# Editing a nanobody against barstar

The starting design was a 113-residue nanobody modelled on a Micromonosporaceae barstar, a barnase inhibitor.

Target: MADDEDLPVLVVDGAAFSDLEGFAREISKLIPYGGTWNGNLNDFDGLLRGKWGPFPEGGWVFRWVNSDLSRTALGYEATAVWREGLRRRCHPSHREGLEADIAAARRGEGETLFDMIVEMIRAHGAGGEEWEDNVVLELV

Starting nanobody: DVQLVESGGGLVQPGGSLRLSCAASESIFGKGKMAWYRQGPGEQRELVAVINRWGLANYADSVKGRFTISRDNAKNMVYLLMSNLRPEDTAVYYCNRYKGEPWGQGTQVTVSS

Folding the sequences together gives this model.
């Protein structure tokens, strides 16, 4: 009988950061034994995997308070900056698509870092591809 | 009936490069994570790389820094660019949805001097 009341709760406060680097610092505070995450989103799924990551293997509640502030902090400007940083590692066949995504973010269009991160977290909970990790996202 | 077609394998010398391609049906490709796996002689199939629909990717430690997974969502294609190949990379390579079934026939990569 799985009961969310028994899961450890880890809190991220949207009022505590204003960009992806700040989000990474807040996530790093939750990593035991002084571990850190530098904000490389390619590694984010690994953090959330119970068998491999630093968070409780049996599941946990990701409680994101003040999450509306995070929509702005990880919004279109942050998304454009993040995508621009991808240029140096972008395979030439994908460069047109990357530039289009950058331009869209600069126009306030498309999906943001907030949208991506939320979907990545939700993939590790009920209904997701990696549901076994039992991560329960709460946006407050 | 054929929903996954891997290609681009071959015989290559150590230190060489190959680019694998995977054509997937729309029903398999979807919006989910796509992955490359490999299976060496007498071994279990192991995850090599996984990529989500936004292009965020992660890799097995044994290939990190040498292999690059990518995807073209408009064409339902997944690629694996392999560089600085080693004999231990010799395997049949398969693409699929992450944790998906069924499997294609795969493409053989052989790294030998």
């Amino acid at each position: 009988m799985a009961d969310d009341e028994d899961l450890p709760v880890l809190v991220v406060d949207g009022a505590a950061f204003s960009d992806l680097e700040g989000f990474a610092r807040e996530i790093s505070k939750l990593i035991p034994y002084g571990g850190t995450w530098n904000g490389n989103l390619n590694d984010f799924d690994g953090l959330l995997r119970g068998k491999w990551g630093p968070f409780p293997e049996g599941g946990w509640v990701f409680r994101w308070v003040n999450s509306d502030l995070s929509r702005t902090a990880l919004g279109y400007e942050a998304t454009a900056v993040w995508r621009e940083g991808l240029r140096r590692r972008c395979h030439p066949s994908h460069r047109e698509g990357l530039e289009a995504d950058i331009a869209a973010a600069r126009r306030g269009e498309g999906e943001t870092l907030f949208d991506m991160i939320v979907e990545m977290i939700r993939a590790h909970g009920a209904g997701g591809e990696e549901w076994e990790d039992n991560v329960v996202l709460e946006l407050v | 009936d054929v929903q996954l077609v891997e290609s681009g394998g071959g015989l290559v010398q150590p230190g060489g490069s190959l680019r694998l391609s995977c054509a997937a049906s729309e029903s398999i490709f979807g919006k989910g994570k796509m992955a490359w796996y490999r299976q060496g002689p007498g071994e279990q199939r192991e995850l090599v790389a996984v990529i989500n629909r936004w292009g965020l990717a992660n890799y097995a430690d044994s290939v990190k820094g040498r292999f690059t997974i990518s995807r073209d969502n408009a064409k339902n294609m997944v690629y694996l660019l392999m560089s600085n190949l080693r004999p231990e990379d010799t395997a049949v390579y398969y693409c699929n949805r992450y944790k998906g079934e069924p499997w294609g026939q795969g493409t053989q990569v052989t790294v030998s001097s």

Residues are numbered sequentially along each chain, not by an antibody scheme. The binder's CDR2 lay against the target's helices, with Trp54 and Leu56 packed on them and Arg53 paired with target Glu111 and Glu119. Lys33 of CDR1 formed salt bridges to target Asp45 and Glu130, while Tyr98 and Lys99 of CDR3 met target Glu130 and Glu132, respectively.

All structures and binding effects here were computed and would need confirming by experiment. Each step edited the reference, meaning the best design so far, and was compared with it.

## Step 1: glutamine in place of Leu56

Binder Leu56 rested against target Leu41, Asn42, Trp82 and Met120. The binder was modified with glutamine here, and its predicted affinity fell sharply. No reliable pose emerged. A polar amide probably suited this largely hydrophobic patch poorly.

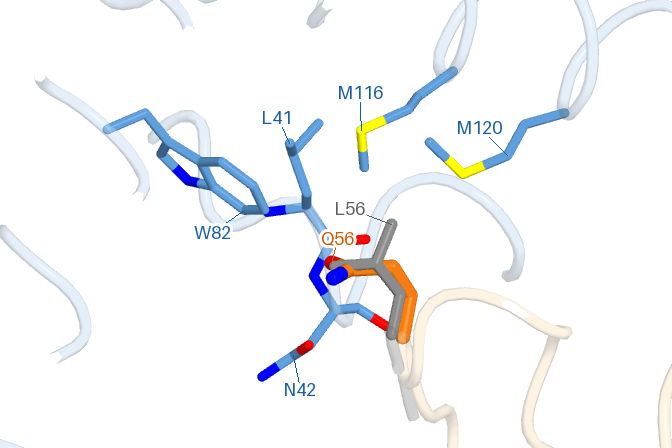
Glutamine (orange) in place of Leu56 (gray), with target Leu41, Asn42, Trp82, Met116 and Met120 (blue). In every panel, a dashed line is a polar contact in that particular model; the text follows the consensus of the predictions, so the two can differ.

## Step 2: proline in place of Ala57

In CDR2, Ala57 made a backbone hydrogen bond to target Asn42. The proline variant showed far poorer predicted binding and could not be placed with confidence. Proline lacks an amide hydrogen and restricts the backbone, so it may have broken that bond.

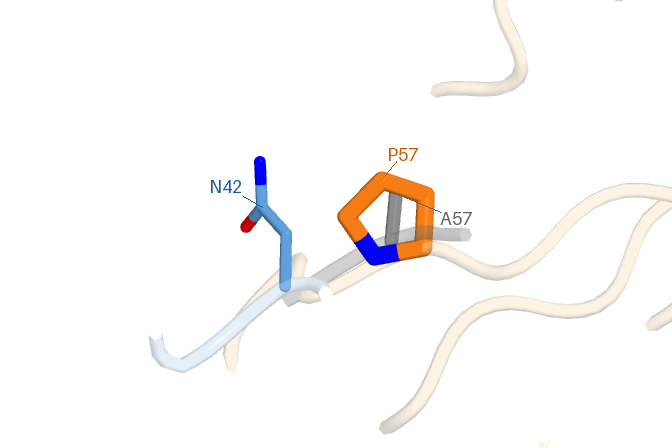
Proline in place of Ala57, with target Asn42.

## Step 3: arginine in place of Lys33, histidine in place of Ala57

Besides its salt bridges, Lys33 contacted target Glu129 and lay near the like-charged Arg49; Ala57 bonded to target Asn42. With arginine and histidine in their respective places, predicted affinity fell. Arg33 added a salt bridge to Glu129 and His57 kept the backbone bond, while binder Asn58 switched its hydrogen bond from Arg49 to the Asn42 backbone. These contacts did not explain the loss.

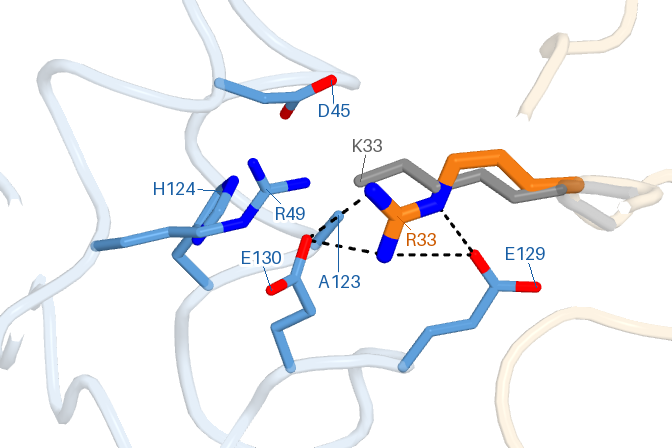
Arginine in place of Lys33, with target Asp45, Arg49, Glu129 and Glu130.

## Step 4: leucine in place of Lys33

Lys33 sat among target Asp45, Glu129 and Glu130. The binder received leucine here, and its computed affinity dropped steeply. No dependable pose was found, plausibly because leucine left the acidic cluster without a positive partner.

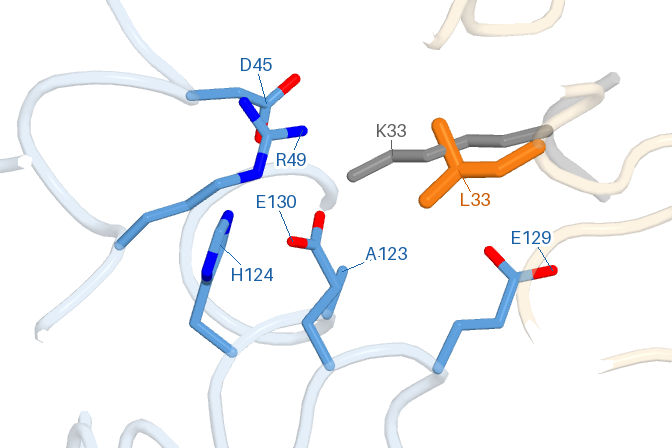
Leucine in place of Lys33, with target Asp45, Arg49, Glu129 and Glu130.

## Step 5: threonine in place of Asn52

Asn52 of CDR2 only grazed target Met120. The threonine variant showed poorer predicted binding. Thr52 brushed target Asp45 instead; such faint contacts explained little, though a branched side chain may have disturbed the loop.

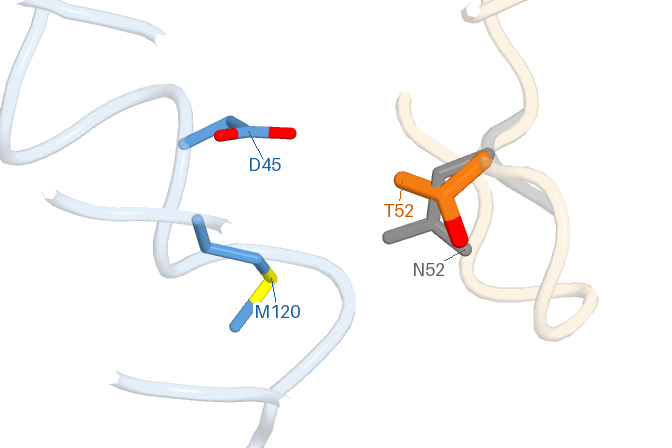
Threonine in place of Asn52, with target Asp45 and Met120.

## Step 6: histidine in place of Gly32, proline in place of Ala57

Gly32 of CDR1 just reached target Glu129, and Ala57 bonded to target Asn42. With histidine at 32 and proline at 57, modelled affinity fell greatly, and the pose was uncertain. Proline alone had done likewise, so histidine's effect could not be read.

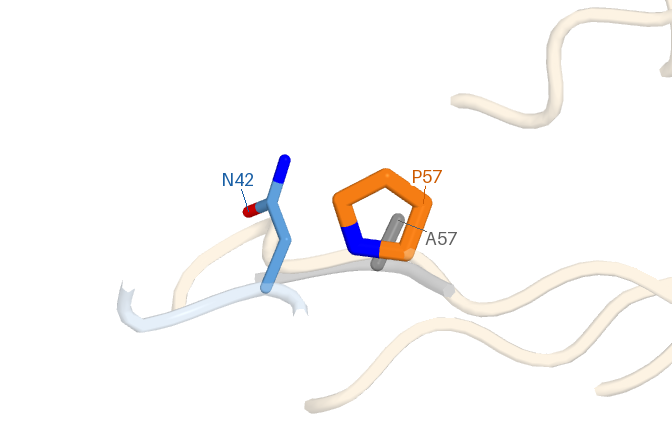
Proline in place of Ala57, with target Asn42.

## Step 7: alanine in place of Gly32

Gly32 lay at the fringe of the interface, by target Glu129. The binder was modified with alanine here, and its predicted affinity rose, making this the new reference. Ala32 still only skimmed Glu129, so contacts did not explain the gain. Its methyl group may have steadied CDR1.

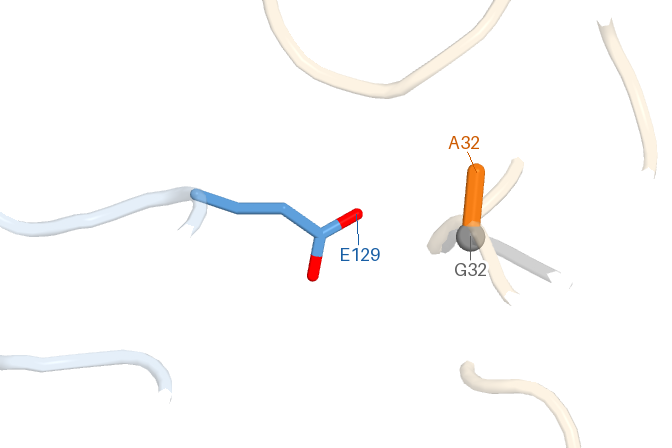
Alanine in place of Gly32, with target Glu129.

## Step 8: proline in place of Trp54, aspartate in place of Asn58

Trp54 hydrogen-bonded to target Glu111 and lay against Met116 and Glu119; Asn58, also in CDR2, now lightly touched target Asn42 and Arg49. The proline and aspartate variant showed much poorer computed binding, with no trustworthy pose. Losing the indole was a plausible cause, but neither edit was isolated.

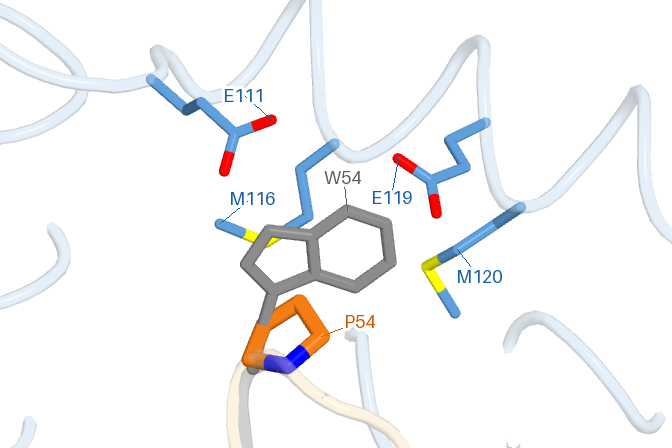
Proline in place of Trp54, laid onto the earlier design's pose, with target Glu111, Met116, Glu119 and Met120.

## Step 9: proline in place of Ala57

In the Ala32 reference, Ala57 retained its backbone bond to target Asn42. With proline there, predicted affinity again fell sharply and the placement was unresolved. Ala32 evidently could not offset the backbone restriction.

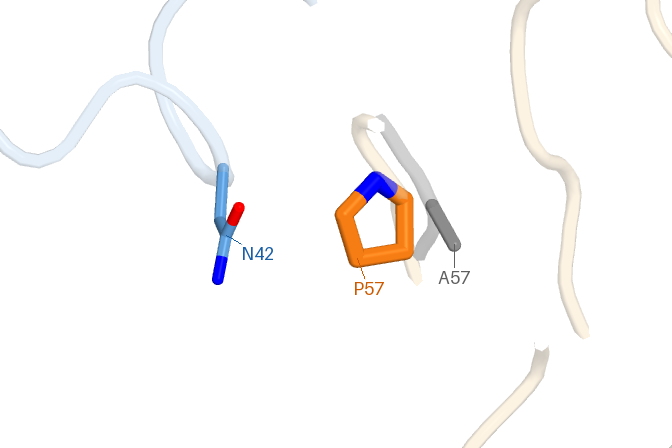
Proline in place of Ala57, with target Asn42.

## Step 10: glutamine in place of both Asn52 and Asn58

Asn52 made marginal contact with target Asp45 and Met120, as did Asn58 with target Asn42 and Arg49. The binder took glutamine at both sites, and its expected affinity fell steeply. No convincing pose resulted. The longer side chains may have crowded CDR2, though either edit could have been responsible.

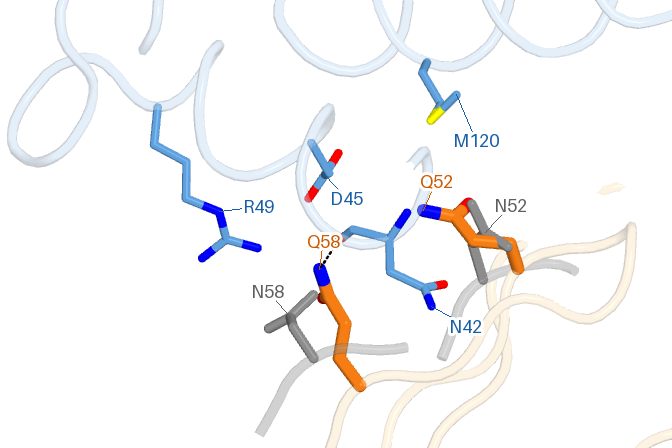
Glutamines in place of Asn52 and Asn58, with target Asn42, Asp45, Arg49 and Met120.

## Step 11: phenylalanine in place of Tyr98

Tyr98 leaned on target Glu130. The phenylalanine variant showed essentially unchanged predicted binding and was not carried forward. Phe98 packed in the same way, suggesting that the hydroxyl contributed little.

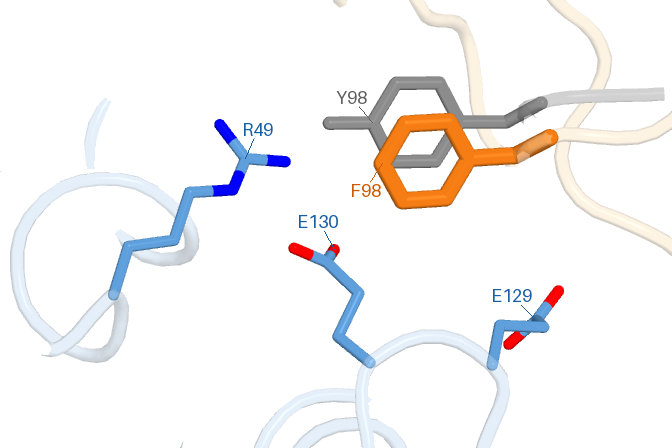
Phenylalanine in place of Tyr98, with target Arg49, Glu129 and Glu130.

## Step 12: tyrosine in place of Trp54

Trp54 covered target Met116 and Glu119 and bonded to Glu111. With tyrosine there, computed affinity fell greatly. Yet Tyr54 kept those contacts, adding a hydrogen bond to Glu119 and packing against Glu111. The contacts did not account for the loss; the indole's size and shape may have mattered.

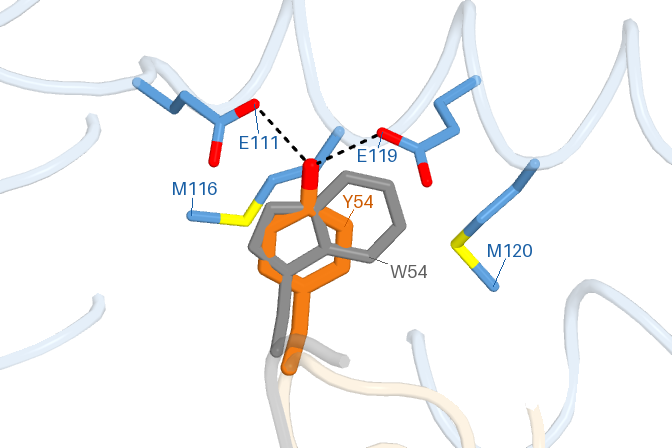
Tyrosine in place of Trp54, with target Glu111, Met116, Glu119 and Met120.

## Step 13: serine in place of Asn52, alanine in place of Lys99

Asn52 grazed target Asp45 and Met120, and Lys99 formed a salt bridge with target Glu132. The binder was modified with serine and alanine, respectively, and its predicted affinity dropped sharply. Neither new residue held a lasting contact, although binder Leu47 gained packing on target Trp52 and Tyr98 a hydrogen bond to Glu130. The lost salt bridge probably hurt, but position 52 had also been sensitive alone.

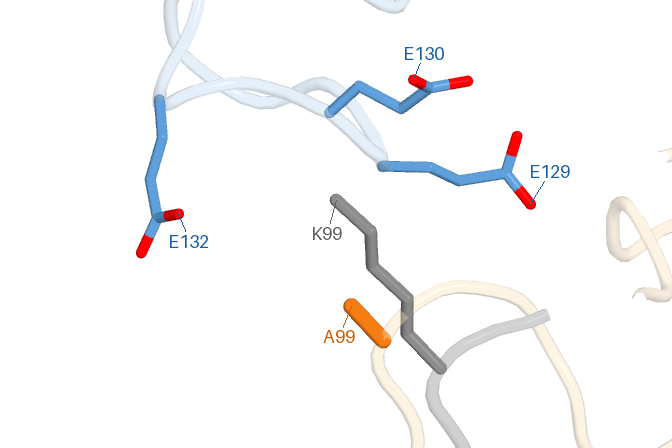
Alanine in place of Lys99, with target Glu129, Glu130 and Glu132.

## Step 14: arginine in place of Tyr98

Tyr98 packed against target Glu130. The arginine variant showed better predicted binding and became the reference, keeping Ala32. Arg98 preserved the packing and added a salt bridge to Glu130, despite lying near target Arg49. Binder Lys33 gained a hydrogen bond to target His124, and framework Leu47 settled against target Arg49 and Trp52. The gain may have come from the charge pair, these wider contacts, or both.

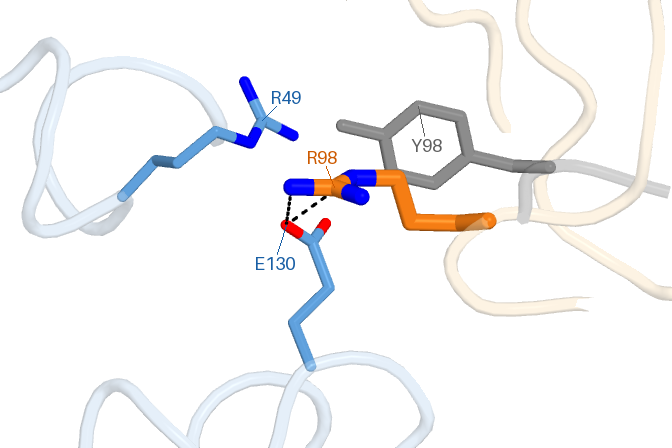
Arginine in place of Tyr98, with target Arg49 and Glu130.

## Step 15: arginine in place of Gly55, proline in place of Leu56

In CDR2, Gly55 brushed target Asn42, while Leu56 rested on target Leu41, Asn42 and Met120. With arginine at 55 and proline at 56, modelled affinity fell steeply, and no reliable pose remained. The pair may have distorted the turn while removing leucine's packing.

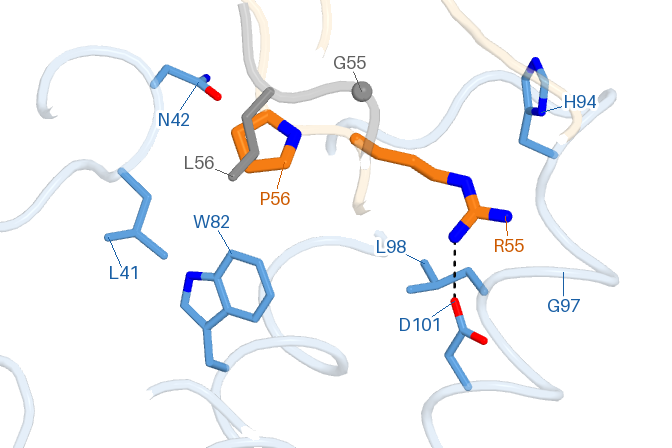
Arginine in place of Gly55 and proline in place of Leu56, with target residues including Leu41, Asn42 and Trp82.

## Step 16: glycine in place of Ala57, isoleucine in place of Arg98

Ala57 bonded to target Asn42, and Arg98 paired with target Glu130 close to Arg49. The binder received glycine and isoleucine, respectively, and its predicted affinity rose; both edits entered the reference. Gly57 kept the backbone bond and Ile98 packed against target Glu129 and Glu130, while binder Asn58 lost packing on target Trp52. Less repulsion from Arg49 or a freer CDR2 backbone might have outweighed the lost salt bridge, but neither edit was tested alone.

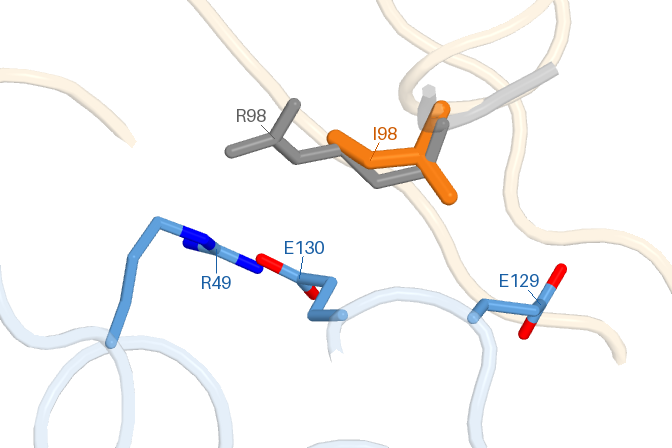
Isoleucine in place of Arg98, with target Arg49, Glu129 and Glu130.

## Step 17: proline in place of Arg53, aspartate in place of Gly55

Arg53 formed salt bridges with target Glu111 and Glu119, and Gly55 skimmed target Asn42. The proline and aspartate variant showed far poorer computed binding. Neither new residue engaged the target consistently. Lost charge pairing, an added acid near an acidic target and an altered turn could each have contributed.

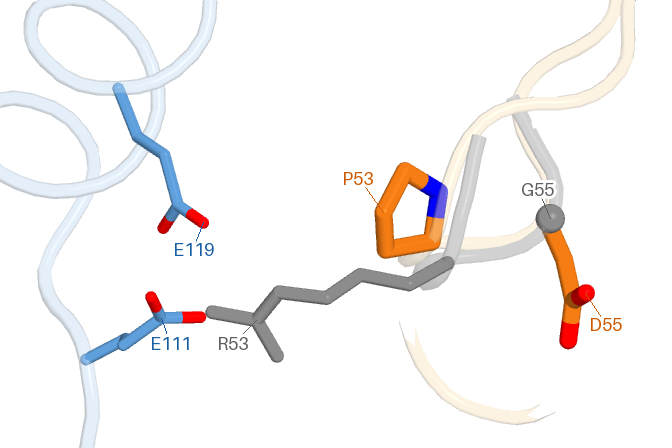
Proline in place of Arg53 and aspartate in place of Gly55, with target Glu111 and Glu119.

## Step 18: methionine in place of Tyr59

Tyr59 of CDR2 scarcely reached target Trp52. With methionine there, predicted affinity stayed about where it was, and the reference was retained. Met59 was equally peripheral. Binder Asn58 traded its hydrogen bond to target Asp45 for one to the Asn42 backbone and regained packing on Trp52, changes that perhaps balanced out.

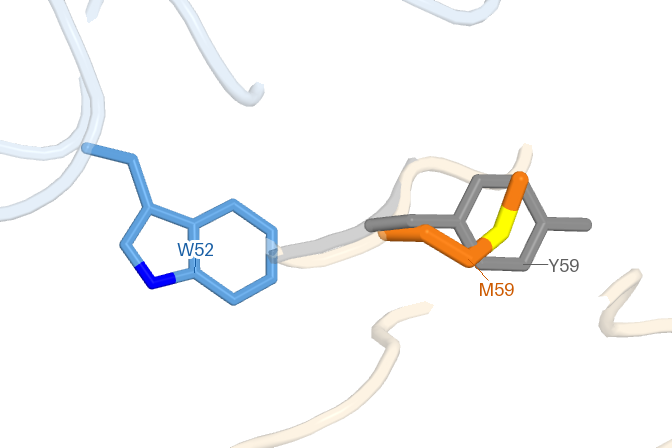
Methionine in place of Tyr59, with target Trp52.

## The resulting design

The best design came from step 16 and carried alanine in place of Gly32, glycine in place of Ala57 and isoleucine in place of Tyr98. Its predicted binding was far better than that of the starting design, and its interface was modelled with confidence.

Final nanobody: DVQLVESGGGLVQPGGSLRLSCAASESIFGKAKMAWYRQGPGEQRELVAVINRWGLGNYADSVKGRFTISRDNAKNMVYLLMSNLRPEDTAVYYCNRIKGEPWGQGTQVTVSS

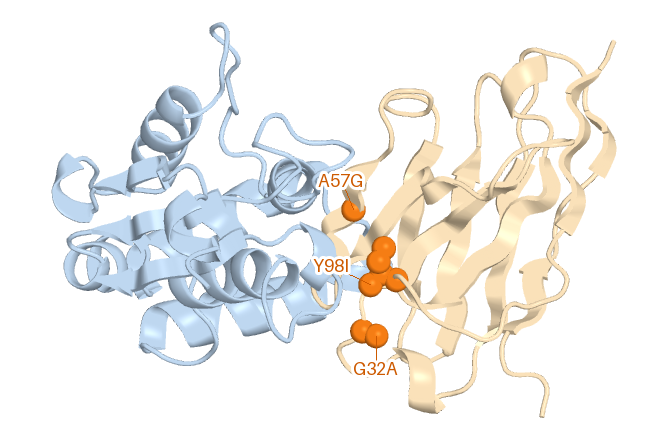
The whole final complex, with the target pale blue, the binder pale orange and side chains that differ from the start as orange spheres.

## What this target wants from a binder

The predictions favored positive side chains facing the target's acidic groups: Lys33 at Asp45 and Glu130, Arg53 at Glu111 and Glu119, and Lys99 at Glu132. The evidence was cleanest for Lys33, the only one edited alone. They also favored tryptophan at 54, over target Met116 and Glu119, and hydrophobic leucine at 56, against target Leu41 and Trp82. In the final model, binder Leu47, Val50 and Ala60 extended the packing across the target's Arg49 and Trp52 patch.

The predicted gains came with alanine at 32, arginine at 98, and then isoleucine at 98 together with glycine at 57. Position 98 appeared to need a side chain able to pack on target Glu130, whether charged or not, and position 57 a backbone able to bond to target Asn42.

The predictions disfavored proline at 57, and every paired edit that put proline elsewhere in CDR2 also fared badly. They likewise argued against leucine at 33, glutamine at 56 and replacing Asn52. Even conservative tyrosine at 54 lowered predicted affinity greatly despite added contacts, so extra contacts alone were a poor guide to a better design.